Designing a nanobody against a clostridial DUF370 protein

A lone tryptophan sits on a loop just past a helix in our target, a DUF370 domain-containing protein from Clostridia. Its indole ring offers both a broad nonpolar face and a hydrogen-bond donor.

Target sequence: MYLHIGNEMMVSLDELVMIIDMESSNYREATKEYLCYAAWDKRVVYVSDNTNNRSIIITKEKIFYSPISVDTLVKRAQM

Starting nanobody: QVQLQESGGGLVQAGGSLRLSCAVSGSIFSINAMGWYRQAPGKQREFVASILSRGSTKYRDSVKGRFTISRDNAKNTVYLQMNSLKPEDTAVYYCNAFDLFRPRFDEPPGYWGQGTQVTVSS

Backbone model:
Amino acid sequence: MYLHIGNEMMVSLDELVMIIDMESSNYREATKEYLCYAAWDKRVVYVSDNTNNRSIIITKEKIFYSPISVDTLVKRAQM
Amino acid sequence: QVQLQESGGGLVQAGGSLRLSCAVSGSIFSINAMGWYRQAPGKQREFVASILSRGSTKYRDSVKGRFTISRDNAKNTVYLQMNSLKPEDTAVYYCNAFDLFRPRFDEPPGYWGQGTQVTVSS
């Protein structure tokens, strides 16, 4: 099962680790540390031209910066 | 207004030691991962070492056992102790403060220093 993350890009739900809301900056320090650890050595993919990003999608091997909101991605994943 | 300043580079004979420092200045939120990368002339930038705020570390295989990364969280400073230096360690060493929420074109995301030259003579 695949999740559309913008610009015709898809990620397998089997590879999905987490989706992070870039528009919320209220993460606790321990949470930020965990997120950095989870993403630290992964390859970075910009879904668009690195402007107006709204979400970060972490998979087993990659980090995606996507213009799609977390709310929209969650709705898509539940379909 | 985050600034990273590397220091401690220089010229050293093979087998010698150097200690690099990276100070983070300016008003910033907590930086959860810091690390060192290096780039020799004509080569791509490569990972050297990283450290999380809770002390977990990673090293490139070729430096493991010779280099030690450490962190002073109160001062937002990271150190790289480089022992048993070899000519192949010659490079510009860059400090990186990883910030997942500030995407950049370079990998990994975050803030980068200007670099400090390390030259190991035979």

All complexes here are computed models, and all outcomes are predictions rather than measurements. Nanobody numbering is sequential and follows no antibody scheme. Mutations are always in the binder, and each mutant is compared with the parent, the best design so far.

1. F105P and E107H change two CDR3 residues whose contacts are unknown, since the starting design cannot be placed reliably on the target. Together they yield a binder predicted to grip more firmly than the parent. P105 now grazes target Y46, and H107 grazes target V44. Such light contacts do not explain the gain, though proline may help shape the loop. Both mutations are kept.

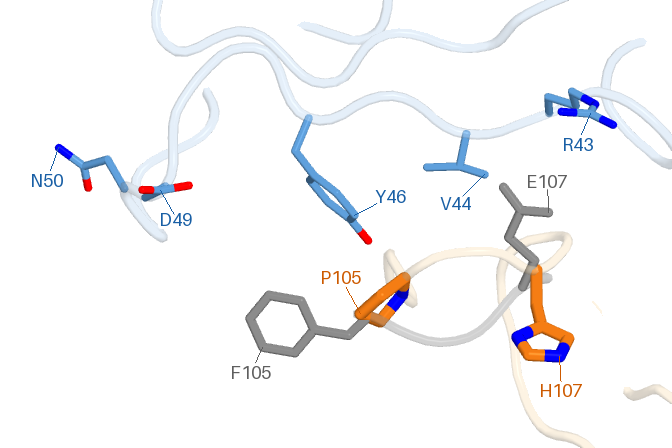
F105P and E107H near target R43, V44 and Y46, with old side chains gray, new ones orange and target residues blue. In every panel, a dashed line is a polar contact in that particular model; only those that persist from model to model count as bonds in the text.

2. L100W and P105A also alter CDR3. L100 rests against target L35, A39, I56 and I63, its backbone hydrogen-bonded to target Y65, while P105 brushes target Y46. With these mutations, the binder is expected to rank far below the parent. No reliable pose emerges. Tryptophan may be too bulky for this aliphatic patch, but losing the proline could also matter. The parent stays.

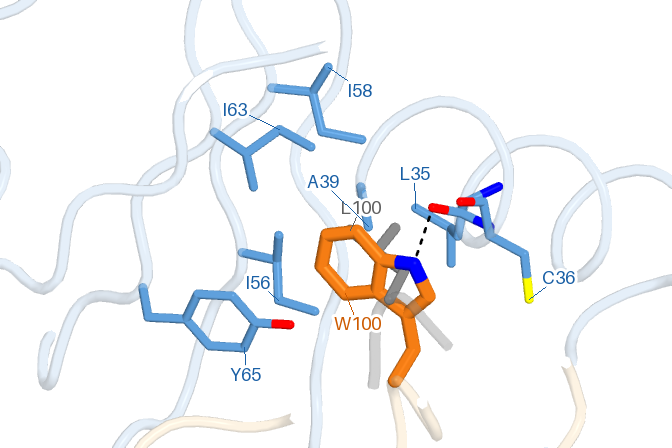
L100W among target L35, A39, I56, I63 and Y65.

3. S53R replaces a CDR2 serine hydrogen-bonded to target E33, and F101D replaces a CDR3 ring nestled among target I20, M22, Y27 and I56. If both are made, the nanobody is predicted to bind worse. Its placement becomes uncertain. Burying a carboxylate among nonpolar groups is a plausible cost, although the arginine may contribute. Neither is kept.

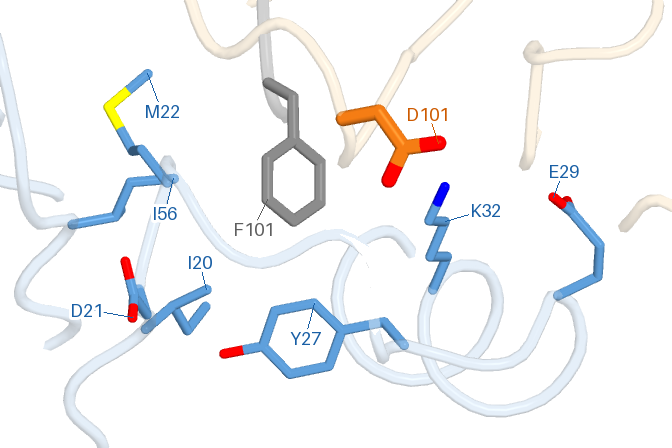
F101D laid onto the parent's pose, near target I20, M22, Y27 and I56.

4. P103G removes a CDR3 proline lying against target Y46 and Y65. The prediction classes this mutant as affinity-enhancing. The glycine backbone hydrogen-bonds to both tyrosines, and binder D106 pairs backbone to backbone with target V44, although CDR2 loses hydrogen bonds to target E33. Glycine has the amide hydrogen and flexibility that proline lacks, which probably lets the main chain fit closely. This becomes the parent.

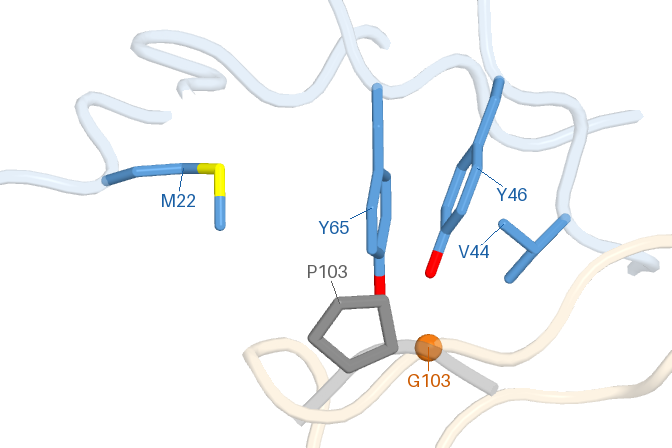
P103G beside target V44, Y46 and Y65.

5. L100K changes the leucine touching target L35, I56, I58 and I63, while G103F changes the glycine bonded to target Y46 and Y65. Once both are made, the modelled interaction is severely undermined. No dependable pose remains. A charge in the nonpolar patch, a ring crowding the tyrosines, or both could be responsible. The parent is retained.

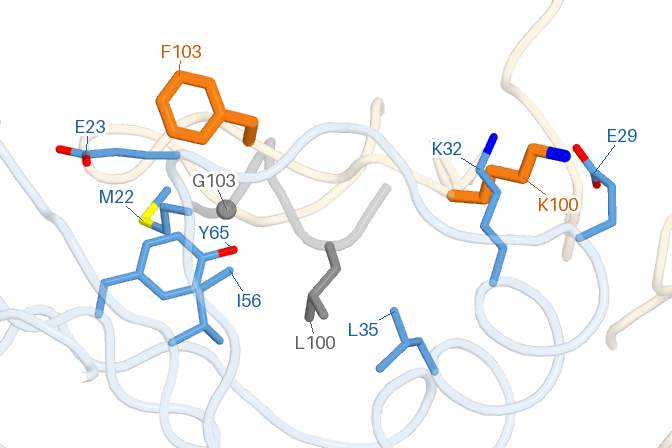
L100K and G103F laid onto the parent's pose, with target M22, L35, I56 and Y65.

6. F101L replaces the ring contacting target I20, M22, Y27 and I56, and H107D changes a residue whose backbone pairs with that of target V44. The resulting binder is predicted to grip far less firmly than the parent. It cannot be placed with confidence. Leucine may fill the ring's space poorly, or aspartate may disturb the backbone pairing. Both are dropped.

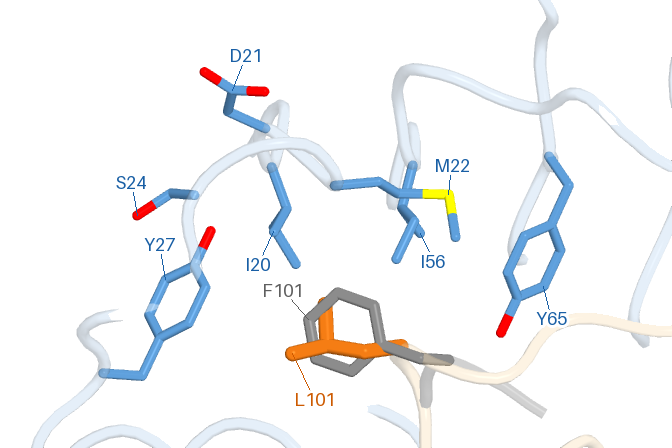
F101L near target I20, M22, Y27 and I56.

7. G35I adds a branched side chain at a CDR1 position with no consistent target contact. With it, the binder is predicted to rank above the parent. I35 meets target W40 and binder K58 reaches target Y37, though some contacts elsewhere lapse. Covering more of the tryptophan with nonpolar surface probably helps. The mutation is carried forward.

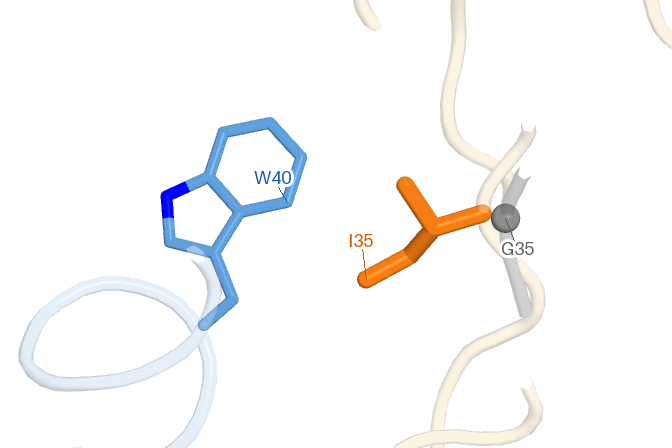
G35I beside target W40.

8. P108V replaces a CDR3 proline resting on target D41. If it is made, the nanobody is expected to bind about equally well. Valine keeps that contact, while binder L100 regains target I63 and binder Y37 loses its hydrogen bond to the backbone of target W40. Another small nonpolar side chain apparently serves here. The parent keeps its proline.

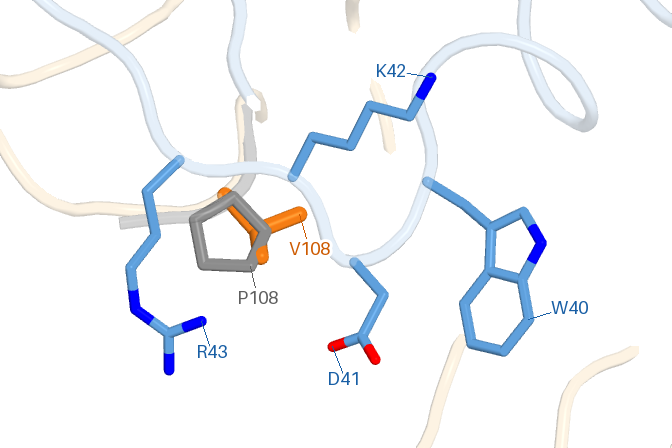
P108V alongside target W40, D41, K42 and R43.

9. L100V shortens the side chain touching target L35 and I56, and G103N replaces the glycine bonded to target Y46 and Y65. The computed classification is affinity-reducing. Valine keeps the leucine's partners, but asparagine leans on the tyrosines without glycine's backbone bonds. The binder shifts, and its I35 leaves target W40. A side chain at 103 may hold the loop away, though valine's share is unknown. Neither is adopted.

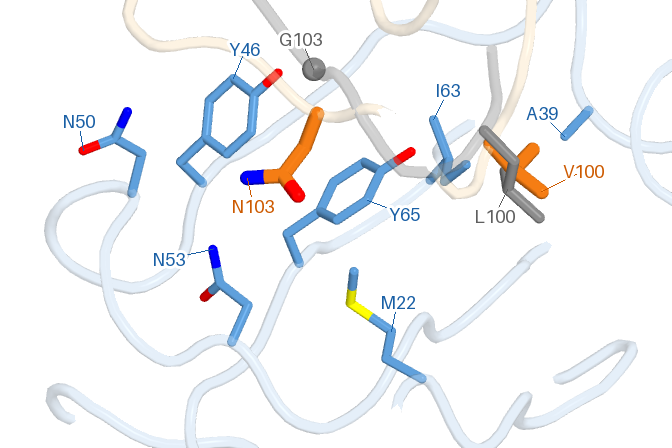
L100V and G103N with target A39, Y46, I63 and Y65.

10. M34R changes a CDR1 residue that makes no lasting contact with the target. Once it is made, the predicted interaction is weakened. Arginine finds no stable partner either, yet the pose moves, separating binder L52 from target E33 and binder K58 from target Y37. This position usually faces the nanobody core, so a charge may distort the neighbouring loops. Methionine stays.

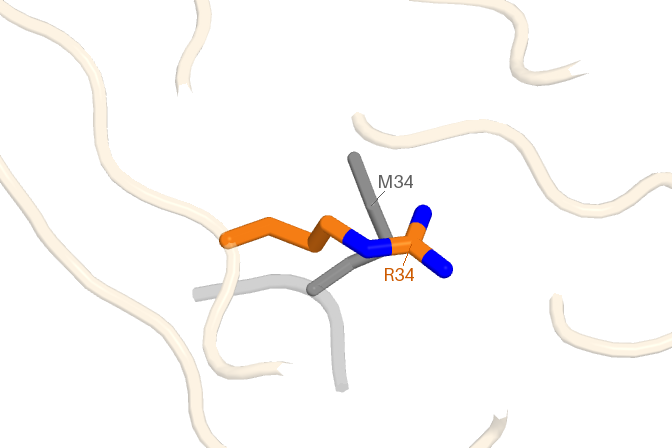
M34R, with no target residue close enough to be drawn.

11. S50G removes a CDR2 side chain touching target W40, and L100R replaces the leucine against target L35 and I56. They yield a binder predicted to hold the target far less firmly. In a shifted pose, G50 only skims the tryptophan. R100 keeps the leucine's partners and hydrogen-bonds to the backbone of target S24, but binder F101 loses target I56. The new bond probably cannot repay burying a charge and loosening the packing. The parent stands.

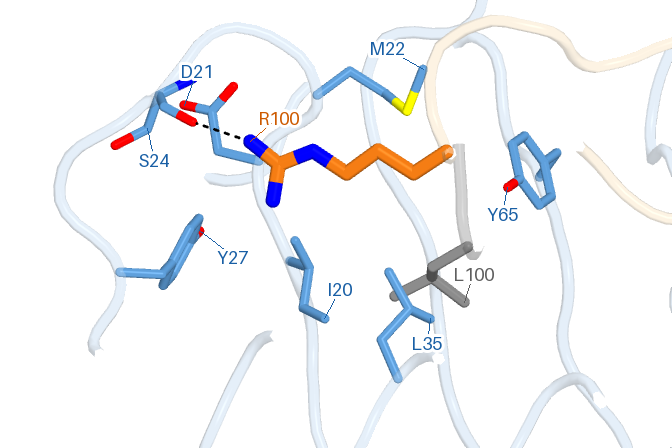
L100R among target M22, S24, Y27, L35 and Y65.

12. P108D puts aspartate in place of the proline on target D41. With this mutation, the binder is expected to rank far below the parent. The pose changes, leaving D108 in faint contact with target V44 and Y46, and binder G103 loses its bond to that tyrosine. Since valine is tolerated here, repulsion from target D41 is a likelier cause than the missing proline ring. The mutant is set aside.

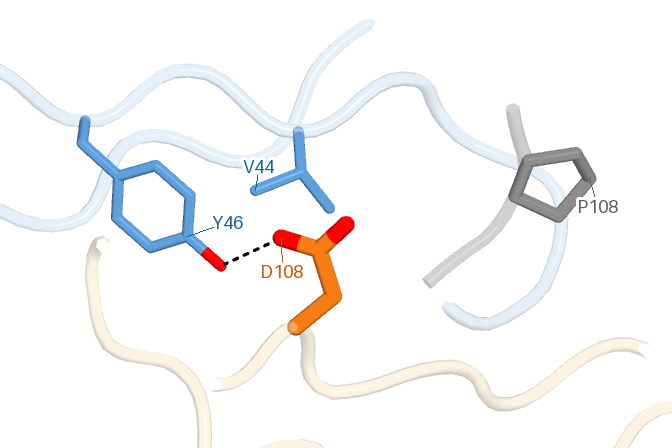
P108D near target V44 and Y46, with the parent laid onto the mutant's pose.

13. L52F changes a CDR2 leucine touching target E33 and Y37, and R104Y changes a CDR3 arginine that grazes target V44. If both are made, the nanobody is predicted to bind better. F52 lies against target C36, Y37 and W40, whereas Y104 only brushes target V44 and Y46. Binder Y37 gains a hydrogen bond to target D41, while binder I35 loses target W40. The contacts suggest that aromatic packing by F52 helps, but neither mutation is tested alone. Both pass into the parent.

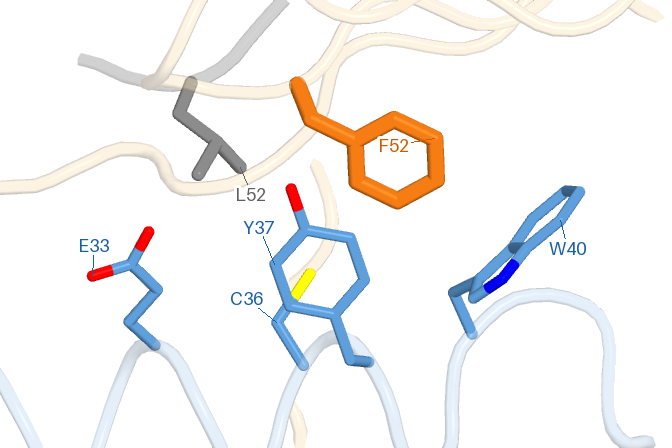
L52F beside target E33, C36, Y37 and W40.

14. S53P replaces a serine now only lightly touching target E33, and G103D replaces the glycine bonded to target Y46 and Y65. The prediction classes the pair as strongly affinity-reducing. P53 settles against the glutamate, and D103 sits on the tyrosines without the backbone bonds. The resemblance to G103N suggests that side chains obstruct this spot, though proline may also strain CDR2. The parent is unchanged.

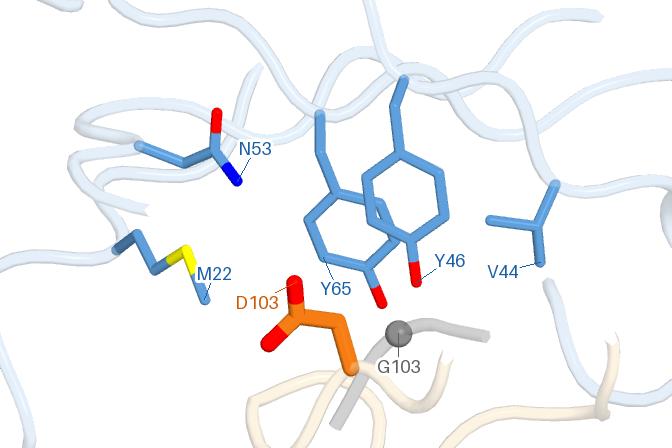
G103D with target M22, V44, Y46 and Y65.

15. D106E lengthens a CDR3 residue whose backbone hydrogen-bonds to target R43 and to the backbone of target V44. Once it is made, the modelled interaction is greatly weakened. The E106 backbone bonds to target Y46 instead, and the binder's framework loses hydrogen bonds to target D41 and R43. Charge is unchanged, so the extra methylene probably upsets the loop's alignment. Aspartate is retained.

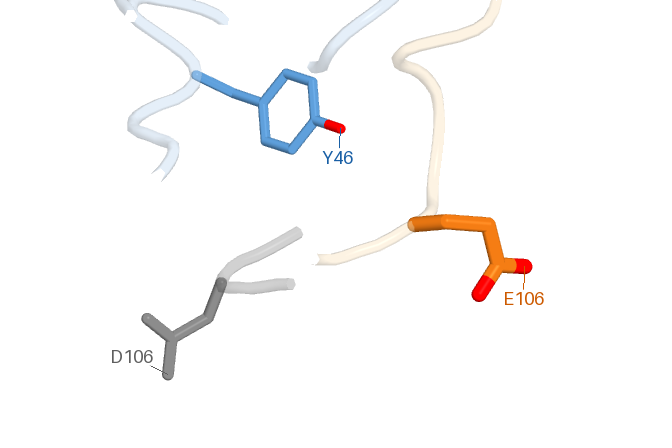
D106E near target Y46, with the parent laid onto the mutant's pose.

16. F52N replaces the ring on target C36, Y37 and W40, and F101L replaces the ring among target I20, M22, Y27 and I56. They yield a binder predicted to grip far less firmly than the parent. N52 trades its packing for a hydrogen bond to target E33, and L101 reaches only target M22. Lost nonpolar contact at either or both sites is the likely cost. Neither is kept.

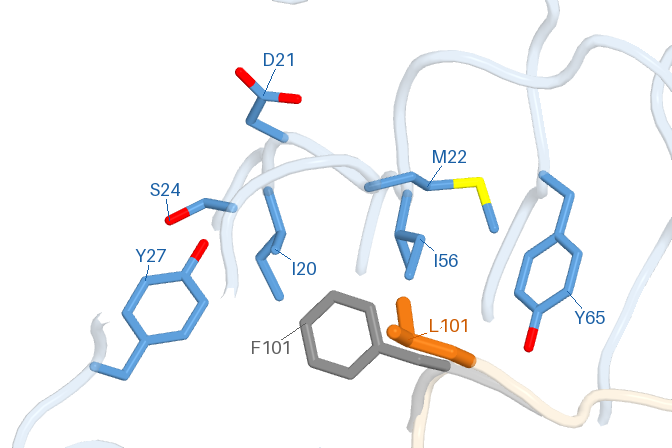
F101L with target I20, M22, Y27 and I56.

The best design overall is mutant 13, which carries G35I, L52F, P103G, R104Y, F105P and E107H. It is predicted to bind far better than the start, and its interface is modelled with confidence.

Final sequence: QVQLQESGGGLVQAGGSLRLSCAVSGSIFSINAMIWYRQAPGKQREFVASIFSRGSTKYRDSVKGRFTISRDNAKNTVYLQMNSLKPEDTAVYYCNAFDLFRGYPDHPPGYWGQGTQVTVSS

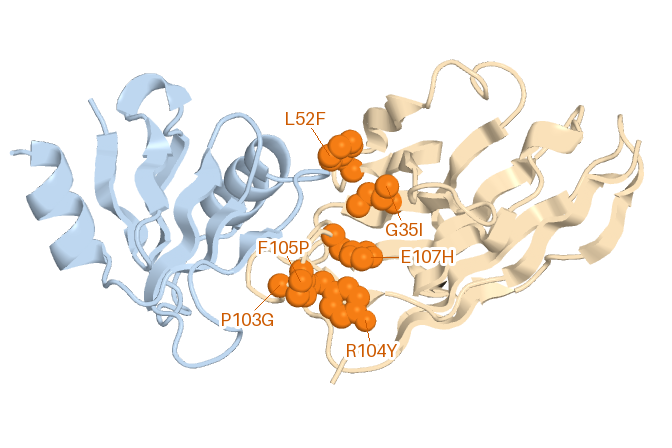
The final complex, with the target pale blue, the binder pale orange and side chains that differ from the start as orange spheres.

The predictions favor a binder that covers two nonpolar areas. Around target W40 and the adjoining helix, they favor aromatic side chains at binder positions 47, 52 and 98, supported by S50 and K58, with binder R54 forming a salt bridge to target E33. In the neighbouring patch, they favor leucine at binder 100, against target L35, I56, I58 and I63, and phenylalanine at binder 101, against target I20, M22, Y27 and I56. Every replacement tried at 100 or 101 fares worse, though always alongside a second mutation.

Along the target's strands, the models favor main-chain hydrogen bonds. Glycine suits binder 103, beside target Y46 and Y65, and binder P105, D106 and H107 follow the strand bearing target V44. Binder 108 does best with a small nonpolar residue, either proline or valine. The predictions argue against an acid next to target D41, arginine at binder 34, bulk at binder 103 and charges in the nonpolar patch, and even against the seemingly conservative step from aspartate to glutamate at binder 106.